Mutating a minibinder against very short patch repair endonuclease

The target was very short patch repair endonuclease: MKKKKPLTRSQNMARIKSKNTKPEIYIRKLLYKMGYRYRVNYSRLPGTPDIFILKYNTAIFVNGCFWHRHENCKIATFPKTHAEYWEKKFRRNVERDIKVREKLFEMDISVITIWECEINKMQRNEEYKEKYLKILKDRIERVFNYEEEDISVQMEIAEESMQ

The starting minibinder was: MTSKEYFEKLMEKYGEELSDEPEWSAELMEVLLERYGDKKLTKLTYKLFTNVFMNALFDVQVNR

Co-folded model of the target and the binder:
């Protein structure tokens, strides 16, 4: 009998932790210490954000670098064998990430991505961690306002930068 | 303006910070440019292009 019985998706997920990973727990503790309160694994939103901060209407995704194609990251290698297969697989993941962002932006929810390799670096480099958290705070609280709600103002600002 | 023209303005303003990297993401930005690049910039595509571009820029800024 043959059979080839590859592991089901459920069995693969049981072998690879997909929720409450060490990087996720680390960043959640930091956010809590900074004063943020949030929901975790919030399945009521598209893409089930790992962290949702209601006060700032902000969804945070903690992304594995390989599957979500983090740029210039040594974890996000491109397999040399079966290149056509992996190209299609990665393209499908990218398209899903875009669709999730489309849905969230239509609900006026901001999106922040935090990469696993960045979290790993924060754990071993305190200076990097402090710089990262300062930038993250500004993004959550929108001090750097390129995602402002008034689209006419945002478009005018973009066009004025041409001068 | 088109979404591609907006992307080009982002590259003009911030592109020097990105130019020291190997060819950074073709995948997300390439798909956005294929799908929306020739279309008029809307609130949605402004947010999409800005989000993807600024995530890449922030990655460079924090990692040098």
């Amino acid at each position: 009998m043959k059979k080839k019985k590859p592991l089901t998706r459920s069995q693969n997920m049981a072998r690879i932790k997909s929720k409450n990973t060490k990087p996720e727990i680390y960043i959640r503790k930091l956010l809590y210490k900074m004063g943020y309160r949030y929901r975790v694994n919030y399945s009521r939103l598209p893409g089930t954000p790992d962290i949702f901060i209601l006060k700032y209407n902000t969804a945070i995704f903690v992304n594995g670098c390989f599957w979500h194609r983090h740029e210039n990251c040594k974890i996000a290698t491109f397999p040399k064998t079966h290149a056509e297969y992996w190209e299609k697989k990665f393209r499908r993941n990218v398209e899903r990430d875009i669709k999730v962002r489309e849905k969230l932006f239509e609900m006026d929810i901001s999106v922040i991505t935090i990469w696993e390799c960045e979290i790993n670096k924060m754990q071993r480099n305190e200076e990097y961690k402090e710089k990262y958290l300062k930038i993250l705070k500004d993004r959550i609280e929108r001090v750097f306002n390129y995602e402002e709600e008034d689209i006419s103002v945002q478009m005018e600002i973009a066009e004025e930068s041409m001068q | 303006m088109t979404s591609k023209e907006y992307f080009e303005k982002l590259m003009e303003k911030y592109g020097e910070e990105l130019s020291d990297e190997p060819e950074w993401s073709a995948e997300l930005m390439e798909v956005l440019l294929e799908r929306y690049g020739d279309k008029k910039l809307t609130k949605l595509t402004y947010k999409l292009f800005t989000n993807v571009f600024m995530n890449a820029l922030f990655d460079v800024q924090v990692n040098r």

The structures and binding effects described here, however plausible, were computed rather than measured.

Design 1. Trp24Tyr changed a residue in the binder's second helix that only grazed the target's Glu71 and Asn72. Assessed against the target, the variant showed essentially no change in predicted affinity, so the starting design remained the running best. Tyr24 brushed target His70 and Glu71, and binder Tyr46 lost contact with target Gln154. Neither ring was much engaged in this pose, which may explain the tie.

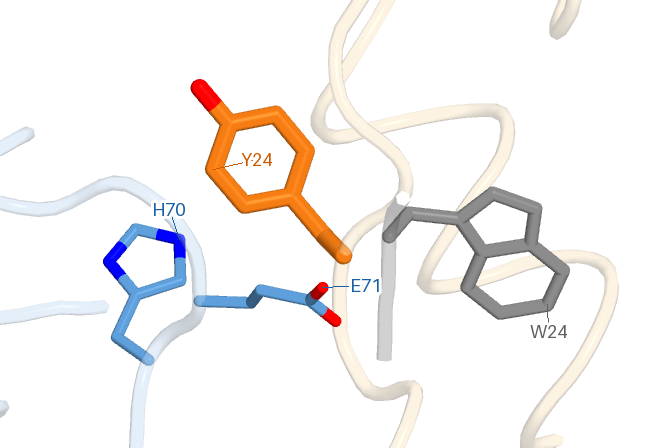
Trp24Tyr near target His70 and Glu71, with the old binder laid onto the new pose, the old side chain gray, the new one orange and target residues blue. Each close-up shows one of several predicted models, with close polar atoms joined by dashes; only those that persist from model to model count as bonds in the text.

Design 2. Asn55Asp/Gln61Leu altered the third helix, where Asn55 had hydrogen-bonded to target Arg139 and Gln61 had skimmed target Lys131. The pair raised predicted binding and became part of the running best. Asp55 formed a salt bridge with Arg139, while Leu61 found no lasting partner. Pairing a carboxylate with arginine seemed the likelier source of the gain, but neither mutation was tested alone.

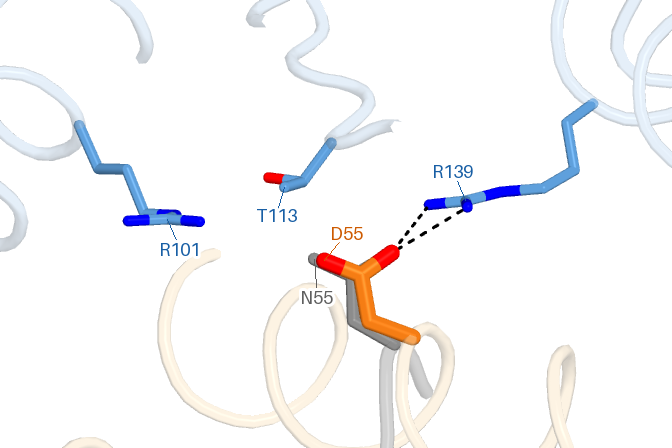
Asn55Asp with target Arg101, Thr113 and Arg139.

Design 3. Met54Gln replaced a third-helix methionine in marginal contact with target Tyr146. The mutation was predicted to weaken affinity and was dropped. Gln54 just reached target Arg139, and binder Leu57 now leaned on Tyr146. A polar amide may have suited this aromatic neighborhood less well than methionine's hydrophobic chain.

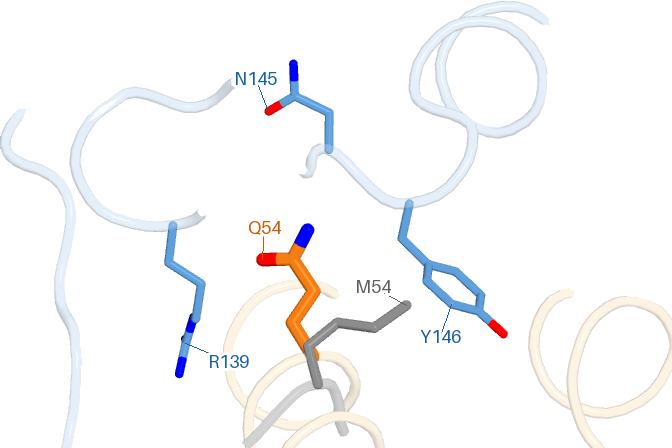
Met54Gln with target Arg139, Asn145 and Tyr146.

Design 4. Asp59Asn neutralized a third-helix residue lying near another negative charge, target Glu118. The variant had about the same computed affinity as the running best and was not kept. Asn59 hydrogen-bonded to Glu118, and binder Glu23 settled against target His70. Trading an apparent repulsion for a hydrogen bond brought no net benefit, suggesting that the like charges had cost little.

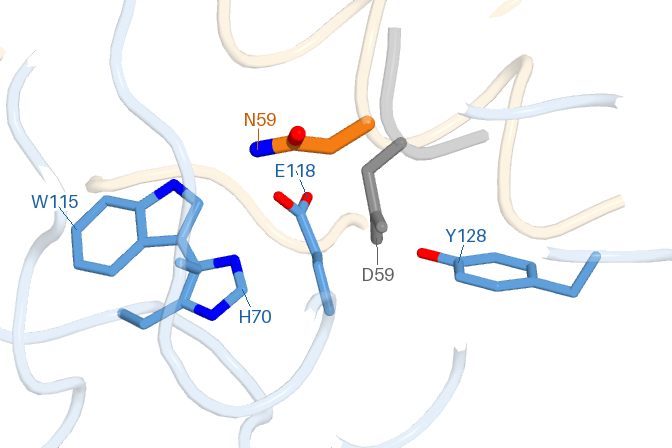
Asp59Asn with target His70, Trp115, Glu118 and Tyr128.

Design 5. Ala26Tyr put a large ring at a second-helix position that had no consistent contact with the target. Modelled binding stayed level with the running best, and alanine was retained. Tyr26 only brushed target Glu71, probably burying too little surface to matter.

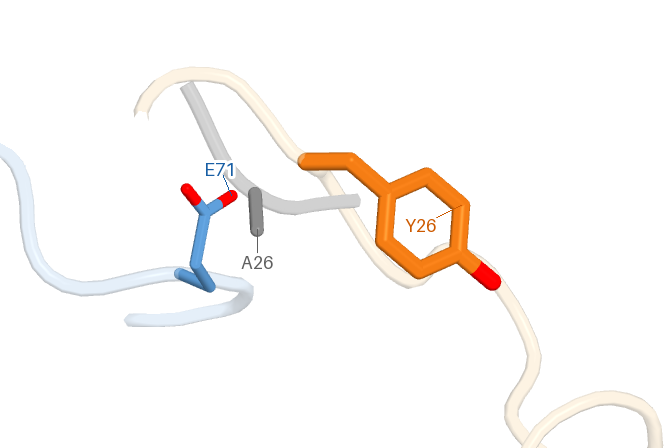
Ala26Tyr with target Glu71.

Design 6. Lys13Ala/Asn51Lys changed the first and third helices. Lys13 had no regular target partner, whereas Asn51 hydrogen-bonded to the target's Arg101 and Val111 backbone and rested against its Phe105. The pair was predicted to weaken affinity greatly and was discarded. No reliable complex emerged. A long, positive lysine beside Arg101 could plausibly have disrupted the amide's hydrogen bonds, although the two mutations were not separated.

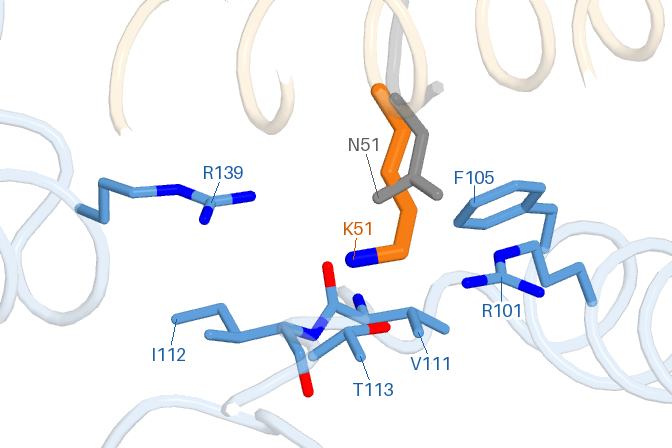
Asn51Lys laid onto the earlier design's pose, with target Arg101, Phe105, Val111 and Arg139.

Design 7. Tyr46Asn removed a third-helix ring that lay against target Gln154. The variant showed a large loss in predicted affinity and was rejected. Its position on the target was too uncertain to assign contacts. That one lost contact hardly explained so large an effect, and the ring may also have supported the binder's own fold.

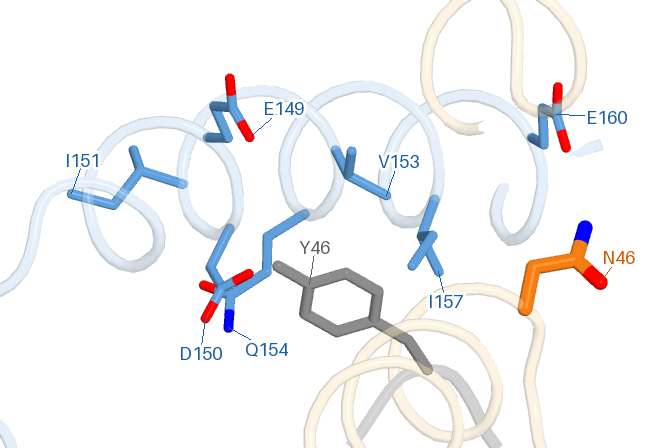
Tyr46Asn laid onto the earlier design's pose, with target Asp150, Val153, Gln154 and Ile157.

Design 8. Leu32Val shortened a second-helix side chain resting on target Ile98. Predicted binding was flat relative to the running best, so leucine stayed. Val32 still met Ile98. Binder Tyr36 gained packing against target Glu102, while binder Leu48 lost its contacts with target Arg101 and Glu102. A smaller hydrophobic residue was apparently enough to cover Ile98.

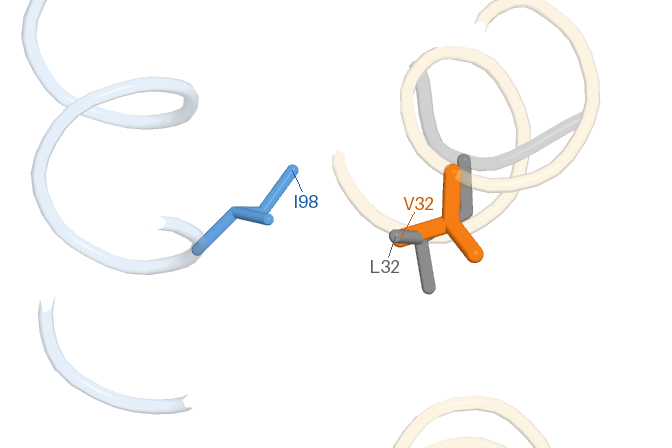
Leu32Val with target Ile98.

Design 9. Lys40Glu reversed the charge of a binder loop residue that skimmed target Ser161. The mutation lowered computed affinity and was set aside. Glu40 made no persistent target contact, so the contacts explained little. One possibility was that added negative charge sat poorly near the target's acidic C-terminal stretch.

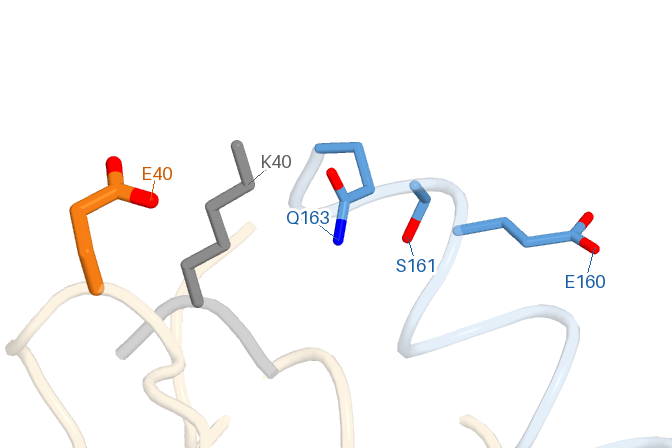
Lys40Glu with target Glu160, Ser161 and Gln163.

Design 10. Leu48Ile reshaped a third-helix side chain nestled among target Arg101, Glu102 and Phe105. The variant lost predicted affinity and was not adopted. Ile48 kept Glu102 and Phe105 but lost Arg101, and the pose shifted. Binder Trp24 met target Arg69 and binder Leu44 met target Phe105 and Glu106, while binder Val62 left target Ile135. Isoleucine branches nearer the backbone than leucine, which probably made it a poorer fit here.

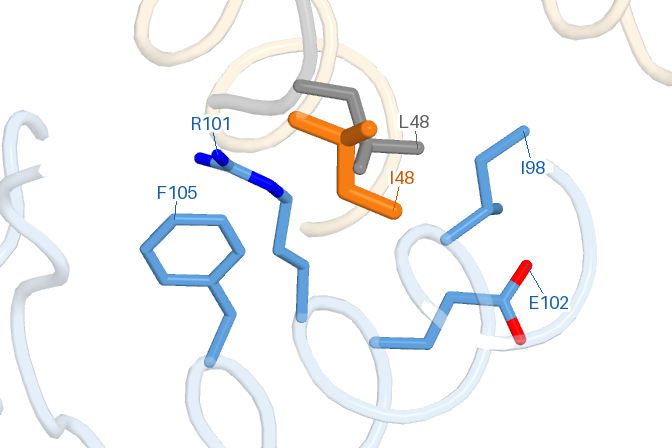
Leu48Ile with target Ile98, Arg101, Glu102 and Phe105.

Design 11. Lys13Glu reversed the charge of the first-helix lysine, which had no stable contact with the target. Modelled binding fell below that of the running best, and lysine was kept. Glu13 lay close to target Asp150, so repulsion between the carboxylates was a likely cause.

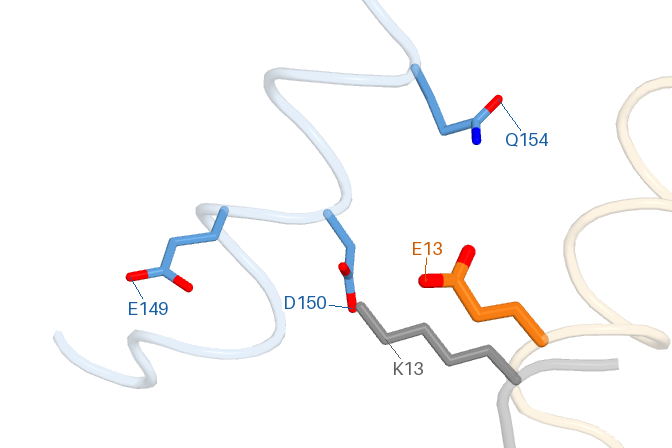
Lys13Glu with target Glu149, Asp150 and Gln154.

Design 12. Leu32Lys introduced a charge where the second-helix leucine covered target Ile98. The mutation was predicted to weaken affinity severely and was dropped. The binder could no longer be placed with confidence. Since valine had been tolerated, the likely problem was the cost of burying a charged group against a hydrophobic surface.

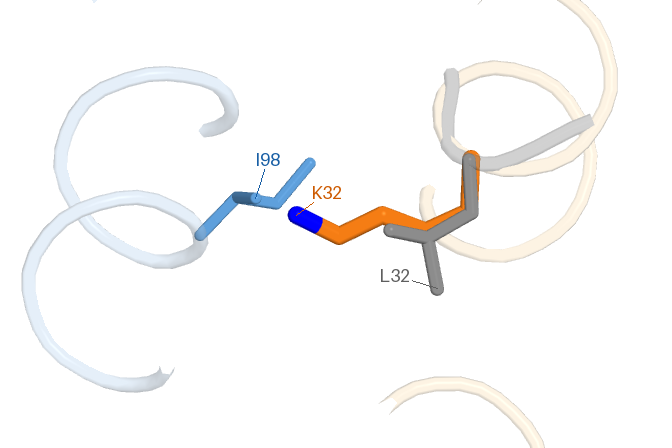
Leu32Lys laid onto the earlier design's pose, with target Ile98.

Design 13. Tyr36Arg/Phe58Tyr changed two aromatic residues. Tyr36, in the second helix, had hydrogen-bonded to target Glu102, and Phe58, in the third, had pressed against target Ile135 and Arg139. The variant suffered a large loss in computed affinity and was rejected. It gave no trustworthy pose. Arginine may have crowded the binder's own Arg35 with positive charge, or the added hydroxyl may have been buried without a partner, but neither mutation could be blamed individually.

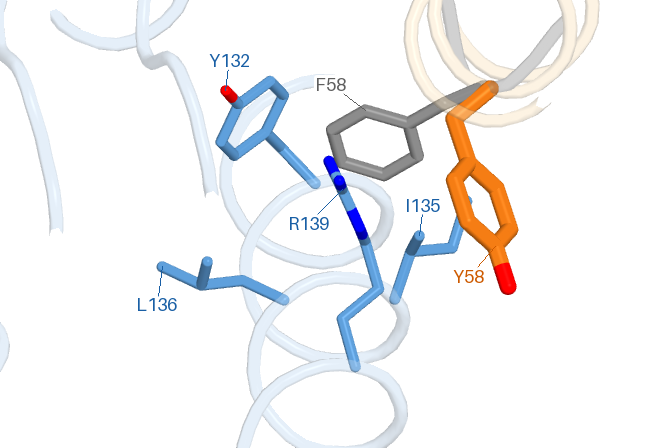
Phe58Tyr with target Tyr132, Ile135, Leu136 and Arg139.

Design 14. Asp59Glu lengthened the acidic third-helix side chain near target Glu118. Predicted binding rose, and this design became the running best. Glu59 hydrogen-bonded to target His68 and lay against it, while remaining close to Glu118. Because neutral asparagine had made no difference, the extra reach seemed to matter more than relief from the like charge.

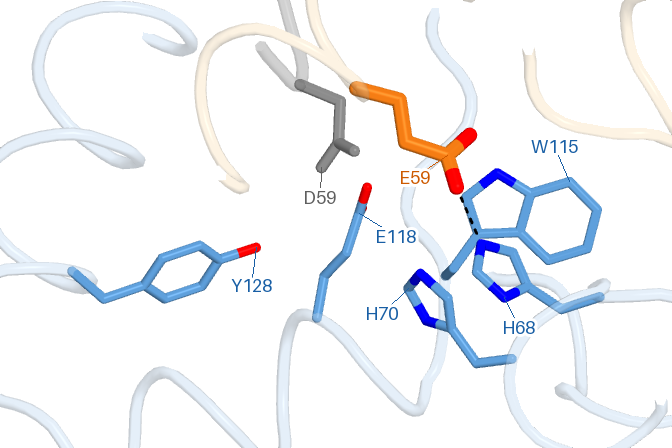
Asp59Glu with target His68, His70, Trp115, Glu118 and Tyr128.

Design 15. Trp24Asp removed the second-helix ring, which in the running best now sat among target Trp67, Asn93, Val94, Asp97 and Trp115. The mutation weakened predicted affinity and was not kept. Asp24 only grazed target Glu71, and the pose moved. Binder Glu23 lost its salt bridge to target Arg69 and binder Leu28 left target Asp97, although binder Asn63 gained a hydrogen bond to target Lys121. A short, charged side chain probably could not fill this partly aromatic pocket.

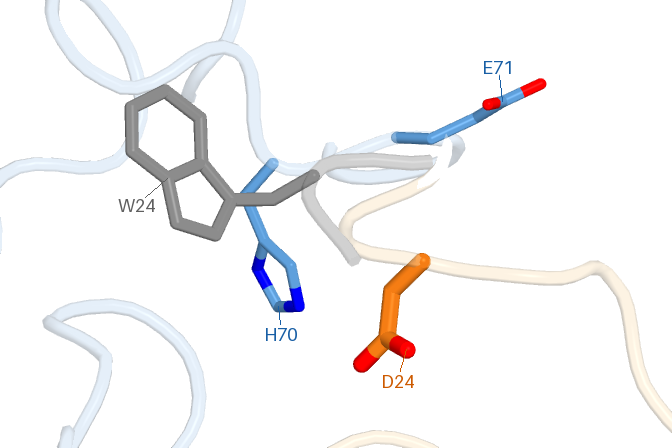
Trp24Asp near target His70 and Glu71, with the old binder laid onto the new pose.

Design 16. Trp24Tyr was tried on the same running best, with the tryptophan lodged beside target Val94, Asp97 and Trp115. The variant gained predicted affinity and became the running best. Tyr24 fitted against target His68, Phe90, Val94 and Trp115 and hydrogen-bonded to Asp97. Binder Glu27 gained a salt bridge to target Arg91, and binder Tyr46 gained packing and a hydrogen bond with target Asp150. Tyrosine apparently preserved aromatic packing while adding a polar partner for Asp97. The same mutation had been neutral in design 1, probably because the ring then lay outside this pocket.

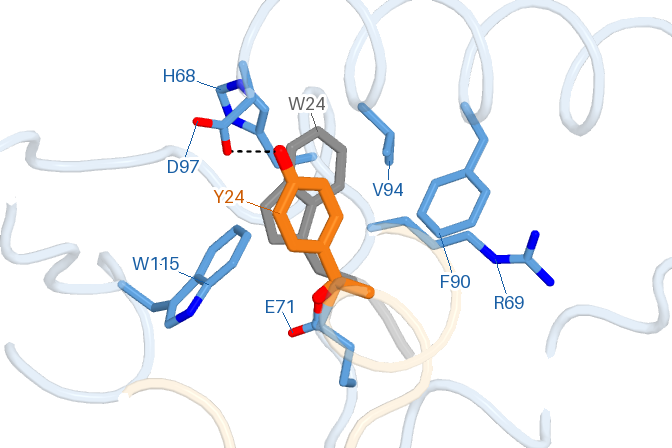
Trp24Tyr with target His68, Phe90, Val94, Asp97 and Trp115.

Design 17. Lys9Ile put a hydrophobic residue at a first-helix position with no regular target partner. Computed binding was about equal to that of the running best, which stayed unchanged. Ile9 found no partner either. The pose shifted, parting binder Tyr46 from target Asp150 and binder Phe58 from target Tyr132, which suggested that these particular contacts were dispensable.

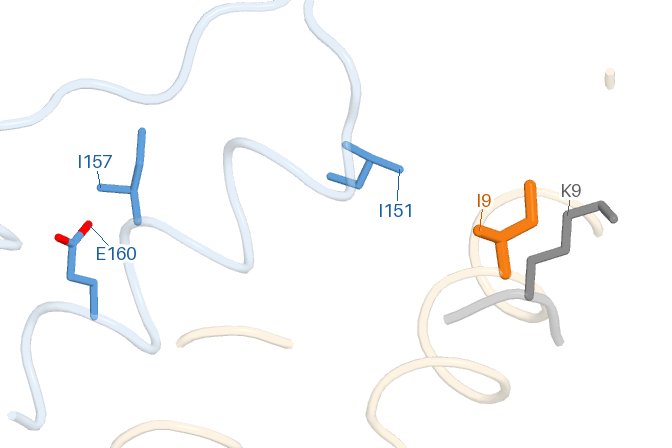
Lys9Ile with target Ile151, Ile157 and Glu160.

Design 18. Leu48Ile/Leu61Val changed two third-helix leucines, the first set against target Arg101, Glu102 and Phe105, the second just reaching target Lys131. The pair was predicted to weaken affinity and was dropped. Ile48 again lost Arg101, while Val61 made a backbone hydrogen bond to Lys131. Binder Tyr24, Val31 and Leu44 gained packing with target Asp97, Val94 and Phe105, respectively. Leu48Ile had been unfavorable alone, making it the likelier cause.

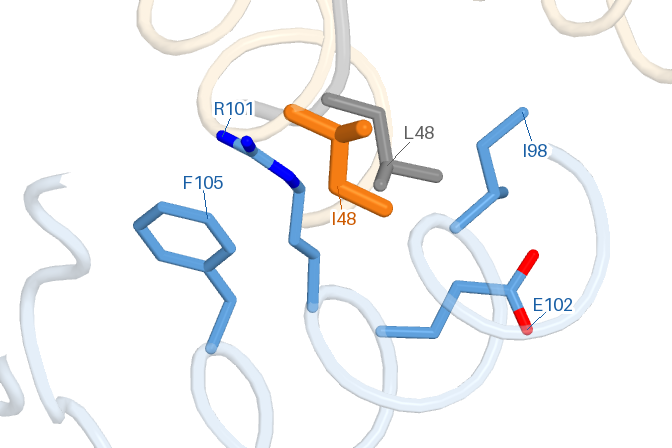
Leu48Ile with target Ile98, Arg101, Glu102 and Phe105.

Design 19. Val60Ala trimmed a third-helix residue that made no lasting contact with the target. The variant showed a loss in modelled affinity, so valine stayed. Ala60 was equally unengaged, but binder Tyr46 lost target Asp150 and binder Asn63 lost its hydrogen bond to target Lys121. The effect was presumably indirect, perhaps through packing within the binder.

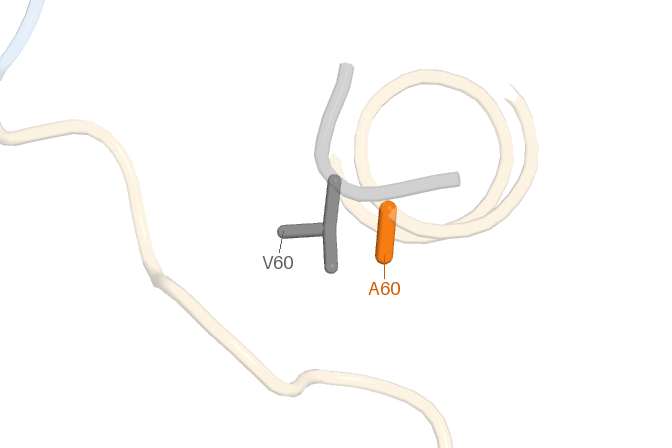
Val60Ala, with no target residue near enough to be drawn.

The best design overall was design 16, which carried Trp24Tyr/Asn55Asp/Asp59Glu/Gln61Leu. It was predicted to bind far better than the starting minibinder, with a confidently modelled interface.

Its sequence was: MTSKEYFEKLMEKYGEELSDEPEYSAELMEVLLERYGDKKLTKLTYKLFTNVFMDALFEVLVNR

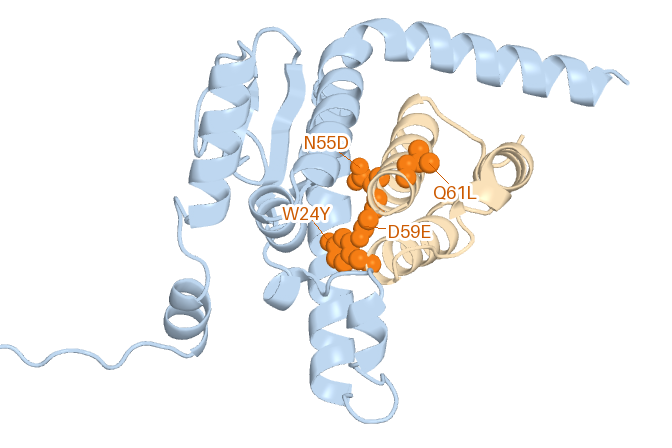
The final complex, with the target pale blue, the binder pale orange and side chains that differ from the start shown as orange spheres.

The predictions favored an interface carried by the binder's second and third helices. On the second, position 24 preferred an aromatic ring once it occupied the pocket by target Val94 and Trp115, ideally a tyrosine bonding to target Asp97. Binder Leu28, Val31 and Leu32 covered target Ile98, with either leucine or valine acceptable at 32. Around this hydrophobic patch, binder Glu23 paired with target Arg69, binder Glu27 and Glu34 with target Arg91, and binder Arg35 and Tyr36 with target Glu102.

On the third helix, the predictions favored tyrosine at 46, leucine at 48 against target Arg101, Glu102 and Phe105, and glutamate at 59, although its contact with target His68 did not persist in the final model. Paired mutations gave less direct support for asparagine at 51, aspartate at 55 bridging target Arg101 and Arg139, and phenylalanine at 58, which joined binder Val62 on target Tyr132 and Ile135.

The binder changes that the predictions disfavored were lysine at 32, small polar replacements for the rings at 24 and 46, isoleucine at 48, glutamine at 54, alanine at 60, and glutamate at 13 or 40 near the target's acidic C-terminal region.